# Substitutions in a minibinder against a DUF5678 domain-containing protein

The target is a DUF5678 domain-containing protein from Cloacimonadota bacterium.

Target sequence: MEPSCEKFLRSIEDTKWVIQNLDSIKKKFKGKFIAVLNRKVIAHHKNIESLMSEVESKFPDDVEFITTEFIGLKEIKVIL

Starting binder sequence: MSRILFEKEVDGMRMVVEAFGDDYVRIIFTAPADSEEERRRAERAAERYADDLFEKFGLEREYAVSAGFLGFARFIFYGKVKN

Backbone model:
Amino acid sequence: MEPSCEKFLRSIEDTKWVIQNLDSIKKKFKGKFIAVLNRKVIAHHKNIESLMSEVESKFPDDVEFITTEFIGLKEIKVIL
Amino acid sequence: MSRILFEKEVDGMRMVVEAFGDDYVRIIFTAPADSEEERRRAERAAERYADDLFEKFGLEREYAVSAGFLGFARFIFYGKVKN
Repeated sequence: MEPSCEKFLRSIEDTKWVIQNLDSIKKKFKGKFIAVLNRKVIAHHKNIESLMSEVESKFPDDVEFITTEFIGLKEIKVIL
Repeated sequence: MSRILFEKEVDGMRMVVEAFGDDYVRIIFTAPADSEEERRRAERAAERYADDLFEKFGLEREYAVSAGFLGFARFIFYGKVKN
């Protein structure tokens, strides 16, 4: 059986891949959210709702553990 | 890239709050859950904490996703700054 644990571990590896390739990813996707699956950017959009709608359409079985990141240089302005 | 703003334990769940893009906060809860009942109870608690935090900081929840795996559940909430 391919358990949810395998998808969780894959999500950890996809996050590492983003960090390791951040320079090249920044050049292509600055100012966007990206979704990453199996060390590939499979979707990009300017907002989370649109991004996740595309992921739900193309990869419905992976939505729960898809790696999502924002690619940019700005800091969030929310004070906690 | 995301930046952790803070982490804490609430109701037996690990909560991580991240700055996410220019105007989002992402909240990730991880909870032990060995049954659907435990998962649903944890989910209700996580949703309450997330919505309370979003309201406190002028954010509106835009997306949520949950997953279960062996012995654990994870809940992710995305809140966006109101414009």

All structures and binding effects described here are computed predictions, not experimental findings.

## Trial 1. Y24N/F69I

Binding-wise, the Y24N/F69I variant is predicted to improve on the starting design. On the binder's third strand, Y24 rests against target F33 and I48, whereas the smaller asparagine reaches only F33. On the fourth strand, isoleucine preserves the hydrophobic contacts that binder F69 makes with target F8 and F65.

Elsewhere, binder E62 meets target I48, but the salt bridge from binder R3 to target E75 disappears, as do contacts with target V78 and L80. These changes do not readily explain the gain, and neither substitution can be credited alone. Both are kept, and the variant becomes the parent sequence, the best design so far and the basis for the next trial.

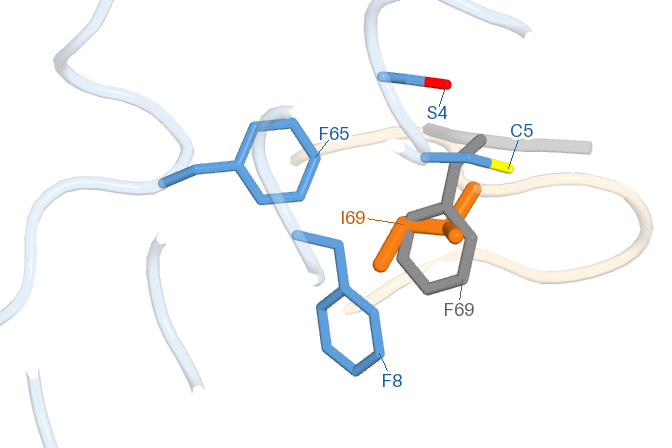
The F69I substitution beside target S4, C5, F8 and F65, with the old side chain in gray, the new one in orange and target residues in blue. Here and below, any dashes link polar atoms that lie close in one sampled model; only those that persist from model to model count as bonds in the text.

## Trial 2. A67L

Assuming the binder acquires A67L, the complex is expected to be much less stable. A67, on the fourth strand, lies against the target loop residues E64 and F65. Leucine keeps F65 but trades E64 for F8, and nearby binder I69 loses its own contact with F65. The larger side chain probably crowds a site that alanine already fits, and recovering the salt bridge from binder R3 to target E75 does not compensate. A67 stays.

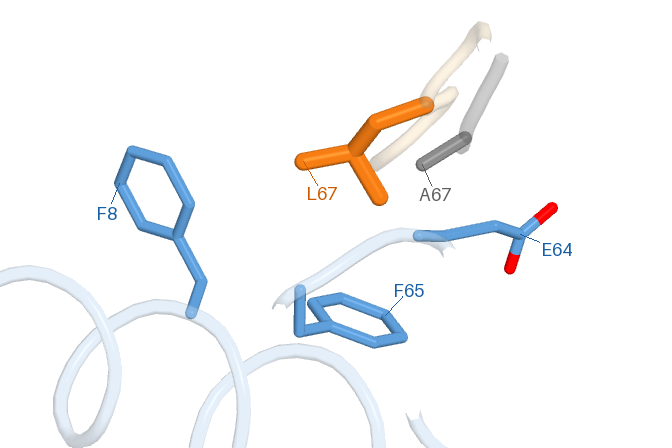
The A67L substitution with target F8, E64 and F65.

## Trial 3. F20L

For F20L, the prediction is much stronger binding than with the parent sequence. F20, on the binder's second strand, touches target F33, I48, T68 and E69. Leucine retains F33, gives up the others and reaches F70, so that it contacts aromatic rings on the target's strands.

Binder D22 also meets target F70, while binder L5 and F6 engage target V78 and L80. Hydrogen bonds from binder M1 to target F70 and from binder R26 to the target T68 side chain are lost. A smaller hydrophobic group may let the surfaces settle together better, even at that price. F20L joins the parent sequence.

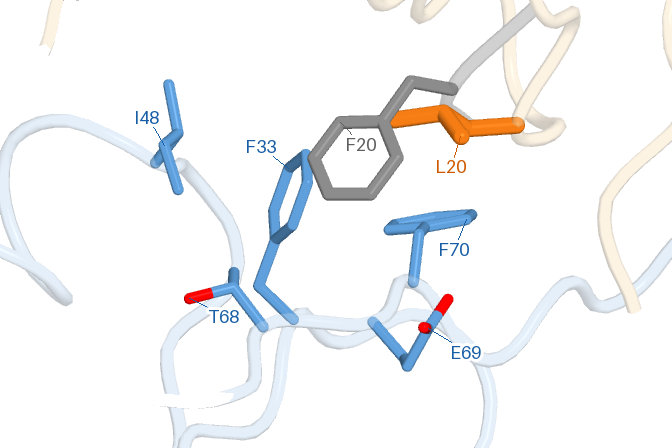
The F20L substitution with target F33, I48, T68, E69 and F70.

## Trial 4. R26Q

The R26Q variant is predicted to bind the target far less avidly than the parent sequence. From the third strand, binder R26 forms a salt bridge with target E69 and a hydrogen bond to the backbone of target T68. Glutamine, shorter and uncharged, makes no lasting contact. Although binder Y78 gains a hydrogen bond to T68, arginine's reach and charge appear hard to replace. R26 is retained.

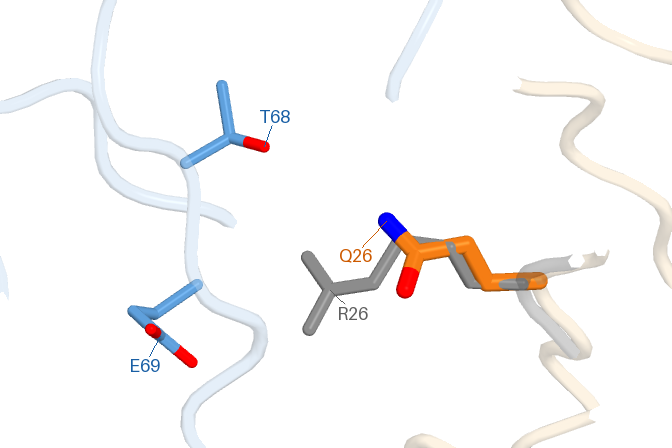
The R26Q substitution with target T68 and E69.

## Trial 5. L20E

L20E is expected to impair binding severely. Glutamate still touches target F33 but loses leucine's contact with F70, and binder L5 and F6 disengage from target V78 and L80. A carboxylate is costly to remove from water, and this aromatic surface, close to the acidic target E69, likely offers little in return. Hydrogen bonds regained by binder M1 and Y78 do not rescue the variant, so L20 remains.

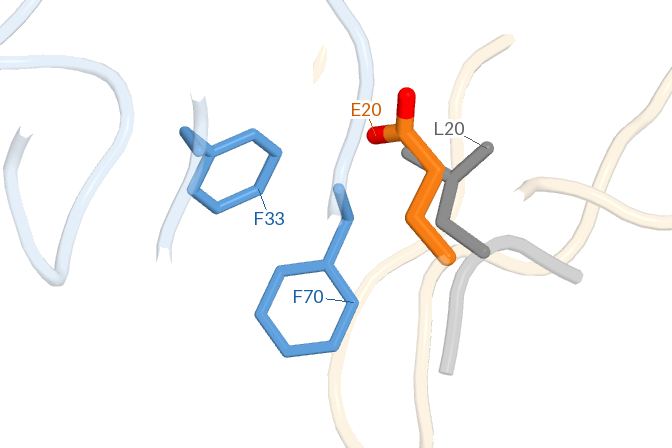
The L20E substitution with target F33 and F70.

## Trial 6. I69Y/R74W

Within the binder, the I69Y/R74W change greatly decreases predicted affinity for the target. Tyrosine at position 69 keeps target F8 and reaches S4 and C5, but leaves F65. On the fifth strand, binder R74 donates a hydrogen bond to the backbone of target E64; tryptophan loses this bond and leans on F8 instead.

Binder V65 also parts from target V63. The bulky rings seem to exchange a hold on the target loop for contacts near its N-terminus, although their separate effects are unknown. Neither is kept.

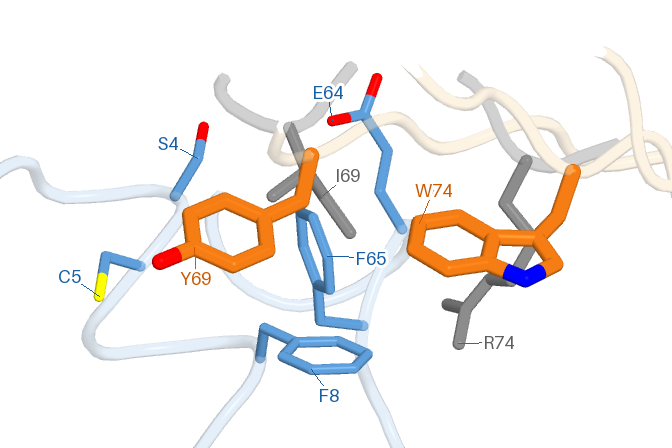
The I69Y/R74W substitutions with target S4, C5, F8, E64 and F65.

## Trial 7. A67E

In binding terms, the A67E variant is predicted to be strongly impaired. Glutamate keeps alanine's contacts with target E64 and F65 and adds a hydrogen bond to the F65 backbone. However, binder R74 loses its bond to the E64 backbone, and binder V65 loses target V63.

Charge repulsion from E64 may contribute, but neutral leucine also fares badly here, so limited room is the simpler inference. The parent sequence keeps A67.

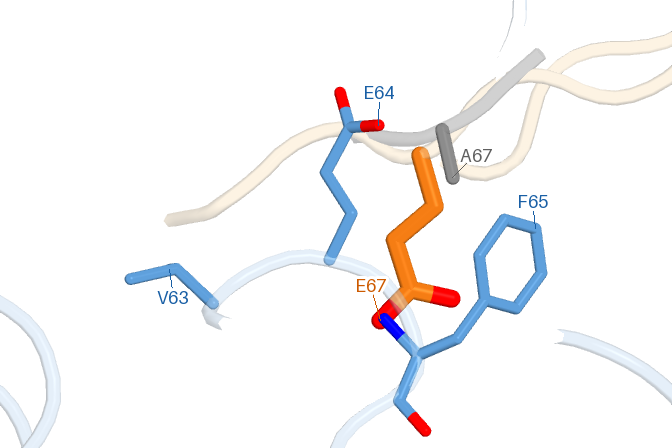
The A67E substitution with target V63, E64 and F65.

## Trial 8. S2W/L70A

If the binder takes on S2W/L70A, the modelled complex becomes less stable. Both positions lie in binder loops. S2 has no persistent partner, and tryptophan only grazes target E69 and I76. L70 brushes target E2, a marginal contact that alanine lacks.

The binder shifts on the target, and its L5, D22 and F57 lose target V78, F70 and L80, respectively. Which substitution causes the movement is unresolved, and both are discarded.

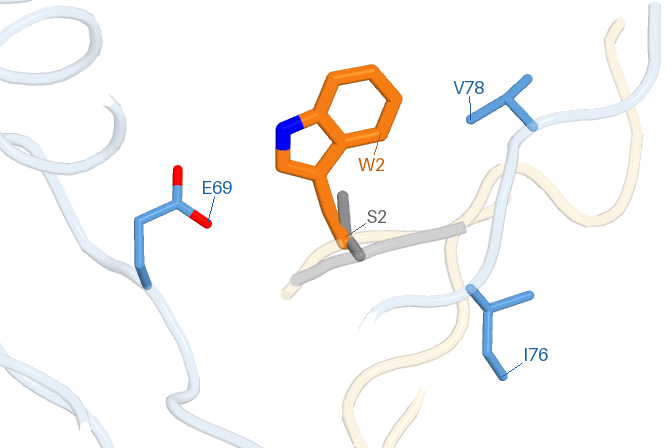
The S2W substitution with target E69, I76 and V78.

## Trial 9. L5F/L20M

For L5F/L20M, the prediction is weaker binding than with the parent sequence. On the binder's first strand, phenylalanine touches target V78 just as L5 does. Methionine at position 20 keeps target F33 and F70 and extends to E69.

Further contacts appear, including a hydrogen bond from binder R26 to target T68, while binder Y78 loses target F33. The contacts give no clear reason for the decline. Flexible methionine might fit less snugly than leucine, but L5F could equally be responsible. Both leucines stay.

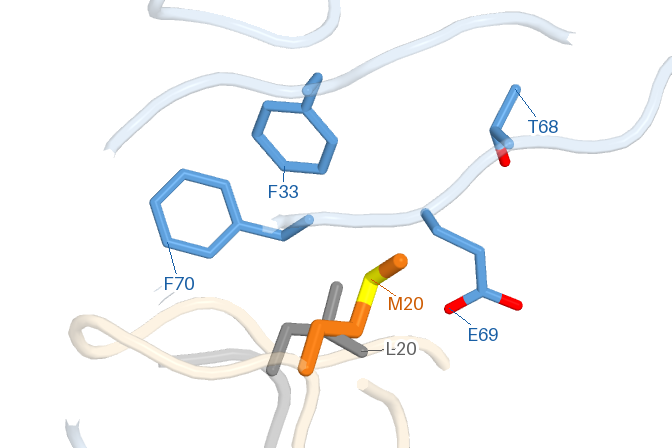
The L20M substitution with target F33, T68, E69 and F70.

## Trial 10. R74E

The R74E variant is expected to hold the target much less tightly than the parent sequence. Glutamate cannot donate the hydrogen bond that arginine offers to the backbone of target E64, and it finds no stable partner. It also brings negative charge toward an acidic part of the target, and binder V65 again loses target V63. This single substitution suggests that R74 helps secure the target loop, and the arginine is retained.

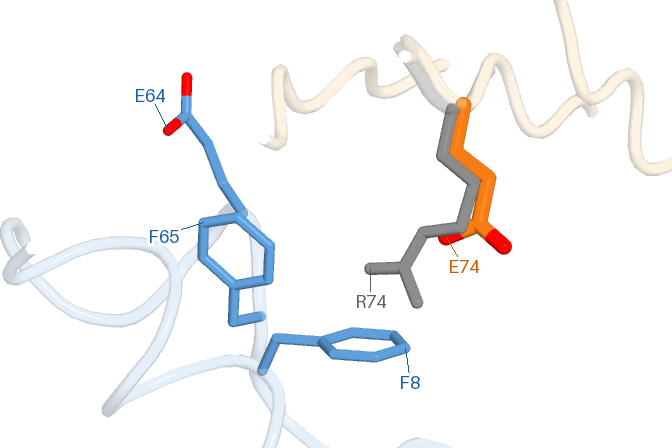
The R74E substitution with target F8, E64 and F65.

## Trial 11. S2L

S2L is predicted to weaken binding. Neither serine nor leucine at this loop position keeps a contact with the target, and the neighboring binder M1 loses target V18. Leucine may disturb the binder's N-terminus without burying any useful surface, though the contacts offer little evidence. S2 stays.

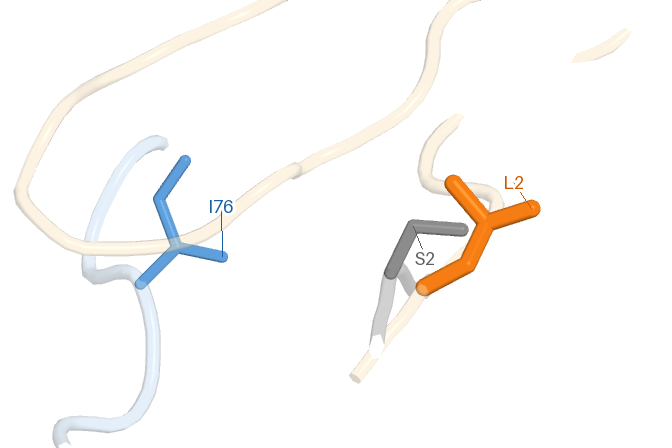
The S2L substitution with target I76.

## Trial 12. A67G/I69G

Introducing A67G/I69G into the binder sharply lowers its predicted affinity. The variant cannot be placed reliably on the target, so its contacts are unknown. In the parent sequence, A67 and I69 together cover target E64, F65 and F8. Glycines remove those side chains and generally destabilize a β-strand, so both the contact surface and its support may suffer. Neither substitution is adopted.

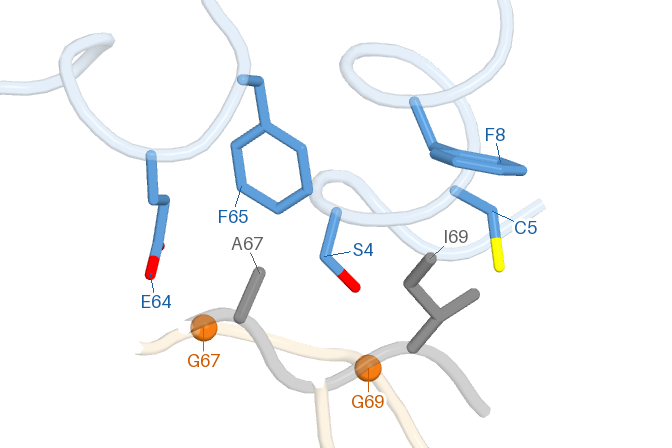
The A67G/I69G substitutions with target S4, C5, F8, E64 and F65.

## Trial 13. I69M/R74E

As for binding, the I69M/R74E variant is predicted to be greatly impaired. Methionine retains target F8 but loses F65, and glutamate again fails to replace the bond from binder R74 to the target E64 backbone. Binder F6 and V65 also lose target L80 and V63. Because R74E alone is already very damaging, the trial says little about methionine except that it provides no rescue. The parent sequence is unchanged.

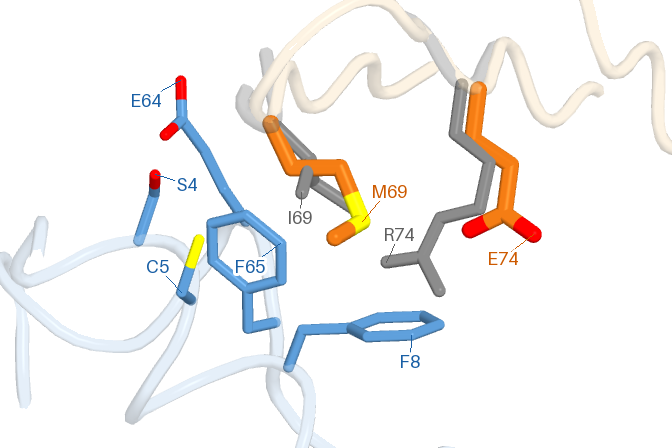
The I69M/R74E substitutions with target S4, C5, F8, E64 and F65.

## Trial 14. L20E/G68D

Should the binder acquire L20E/G68D, the complex is expected to be far less stable, and no dependable binding arrangement emerges. In the parent sequence, L20 contacts target F33 and F70, while G68, on the fourth strand, only skims target S4 and F65. Aspartate adds bulk and charge there, but L20E is strongly unfavorable by itself, so the effect of G68D cannot be separated. Both are dropped.

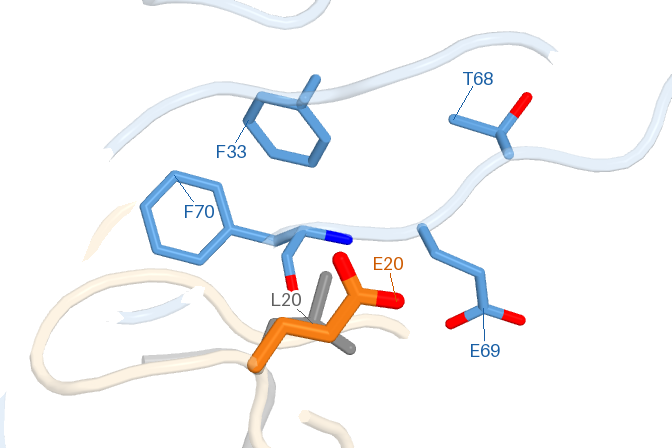
The L20E substitution with target F33, T68, E69 and F70, shown with the variant laid onto the parent sequence's pose.

## Trial 15. F57N

For F57N, the prediction is stronger binding than with the parent sequence. F57, on the binder's helix, touches L80 at the target's C-terminus. Asparagine maintains this contact, and binder L53 now reaches L80 too, although binder L5 loses target V78. Removing the ring may let L80 settle closer against the helix, with a polar side chain acceptable at the edge of the interface. F57N enters the parent sequence.

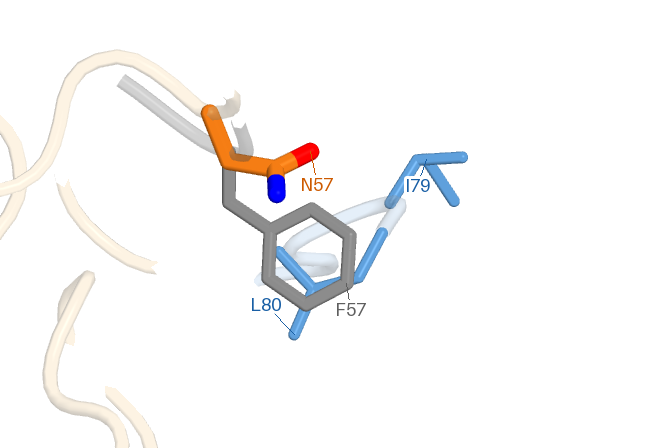
The F57N substitution with target I79 and L80.

## Trial 16. V65R

The V65R variant is predicted to bind less avidly than the parent sequence. V65, on the binder's fourth strand, makes a hydrophobic contact with target V63. Arginine replaces it with hydrogen bonds to target T68 and to the backbone of target V63, E64 and I66. Binder Y78 also bonds to T68, but binder R74 loses its bond to E64.

The new arginine may compete with R74 for the same stretch of backbone, and each new bond must repay the loss of a bond to water. V65 is kept.

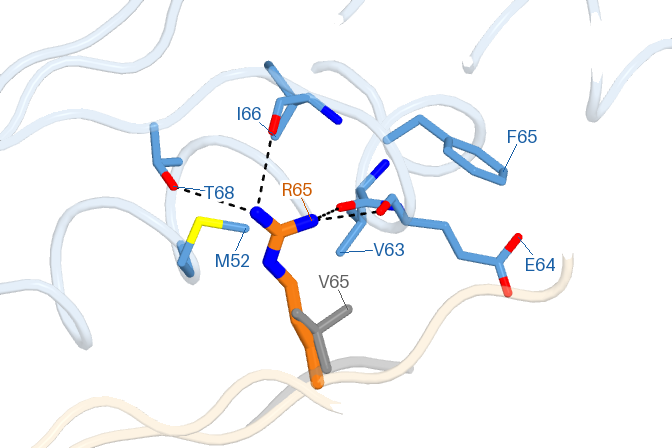
The V65R substitution with target M52, V63, E64, F65, I66 and T68.

## The resulting design

The best design carries F20L/Y24N/F57N/F69I. It is predicted to bind far better than the starting design, and its interface is modelled with confidence.

Final binder sequence: MSRILFEKEVDGMRMVVEALGDDNVRIIFTAPADSEEERRRAERAAERYADDLFEKNGLEREYAVSAGILGFARFIFYGKVKN

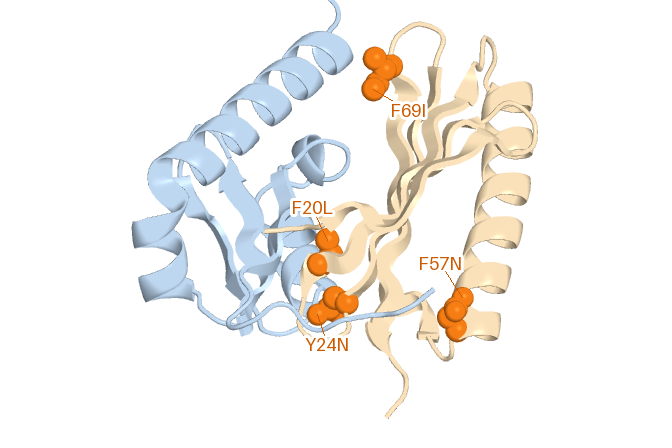
The whole final complex, with the target in pale blue, the binder in pale orange and the side chains that differ from the start as orange spheres.

## What the target wants from a binder

The predictions favor compact hydrophobic side chains against the target's aromatic residues. At binder position 20, facing target F33 and F70, leucine does much better than phenylalanine or glutamate. Along the fourth strand, binder V65, A67 and I69 cover target V63, E64, F65 and F8. Alanine is clearly preferred to leucine or glutamate at position 67, while the support for I69 comes only from paired substitutions, as does that for N24.

The predictions also favor well-placed arginines: binder R26 for target E69 and the T68 backbone, and binder R74 for the target E64 backbone. Near target L80, asparagine at binder position 57 is preferred to phenylalanine. Binder Y63 and Y78, which cover target I48, also contribute to the modelled interface but are untested.

The changes to avoid are removing either arginine, placing acidic groups at binder positions 20, 67 or 74, replacing A67 and I69 together with glycine, and adding hydrophobic bulk at position 2. Extra hydrogen bonds are not favored when they displace the existing hold on the target from V63 to F65.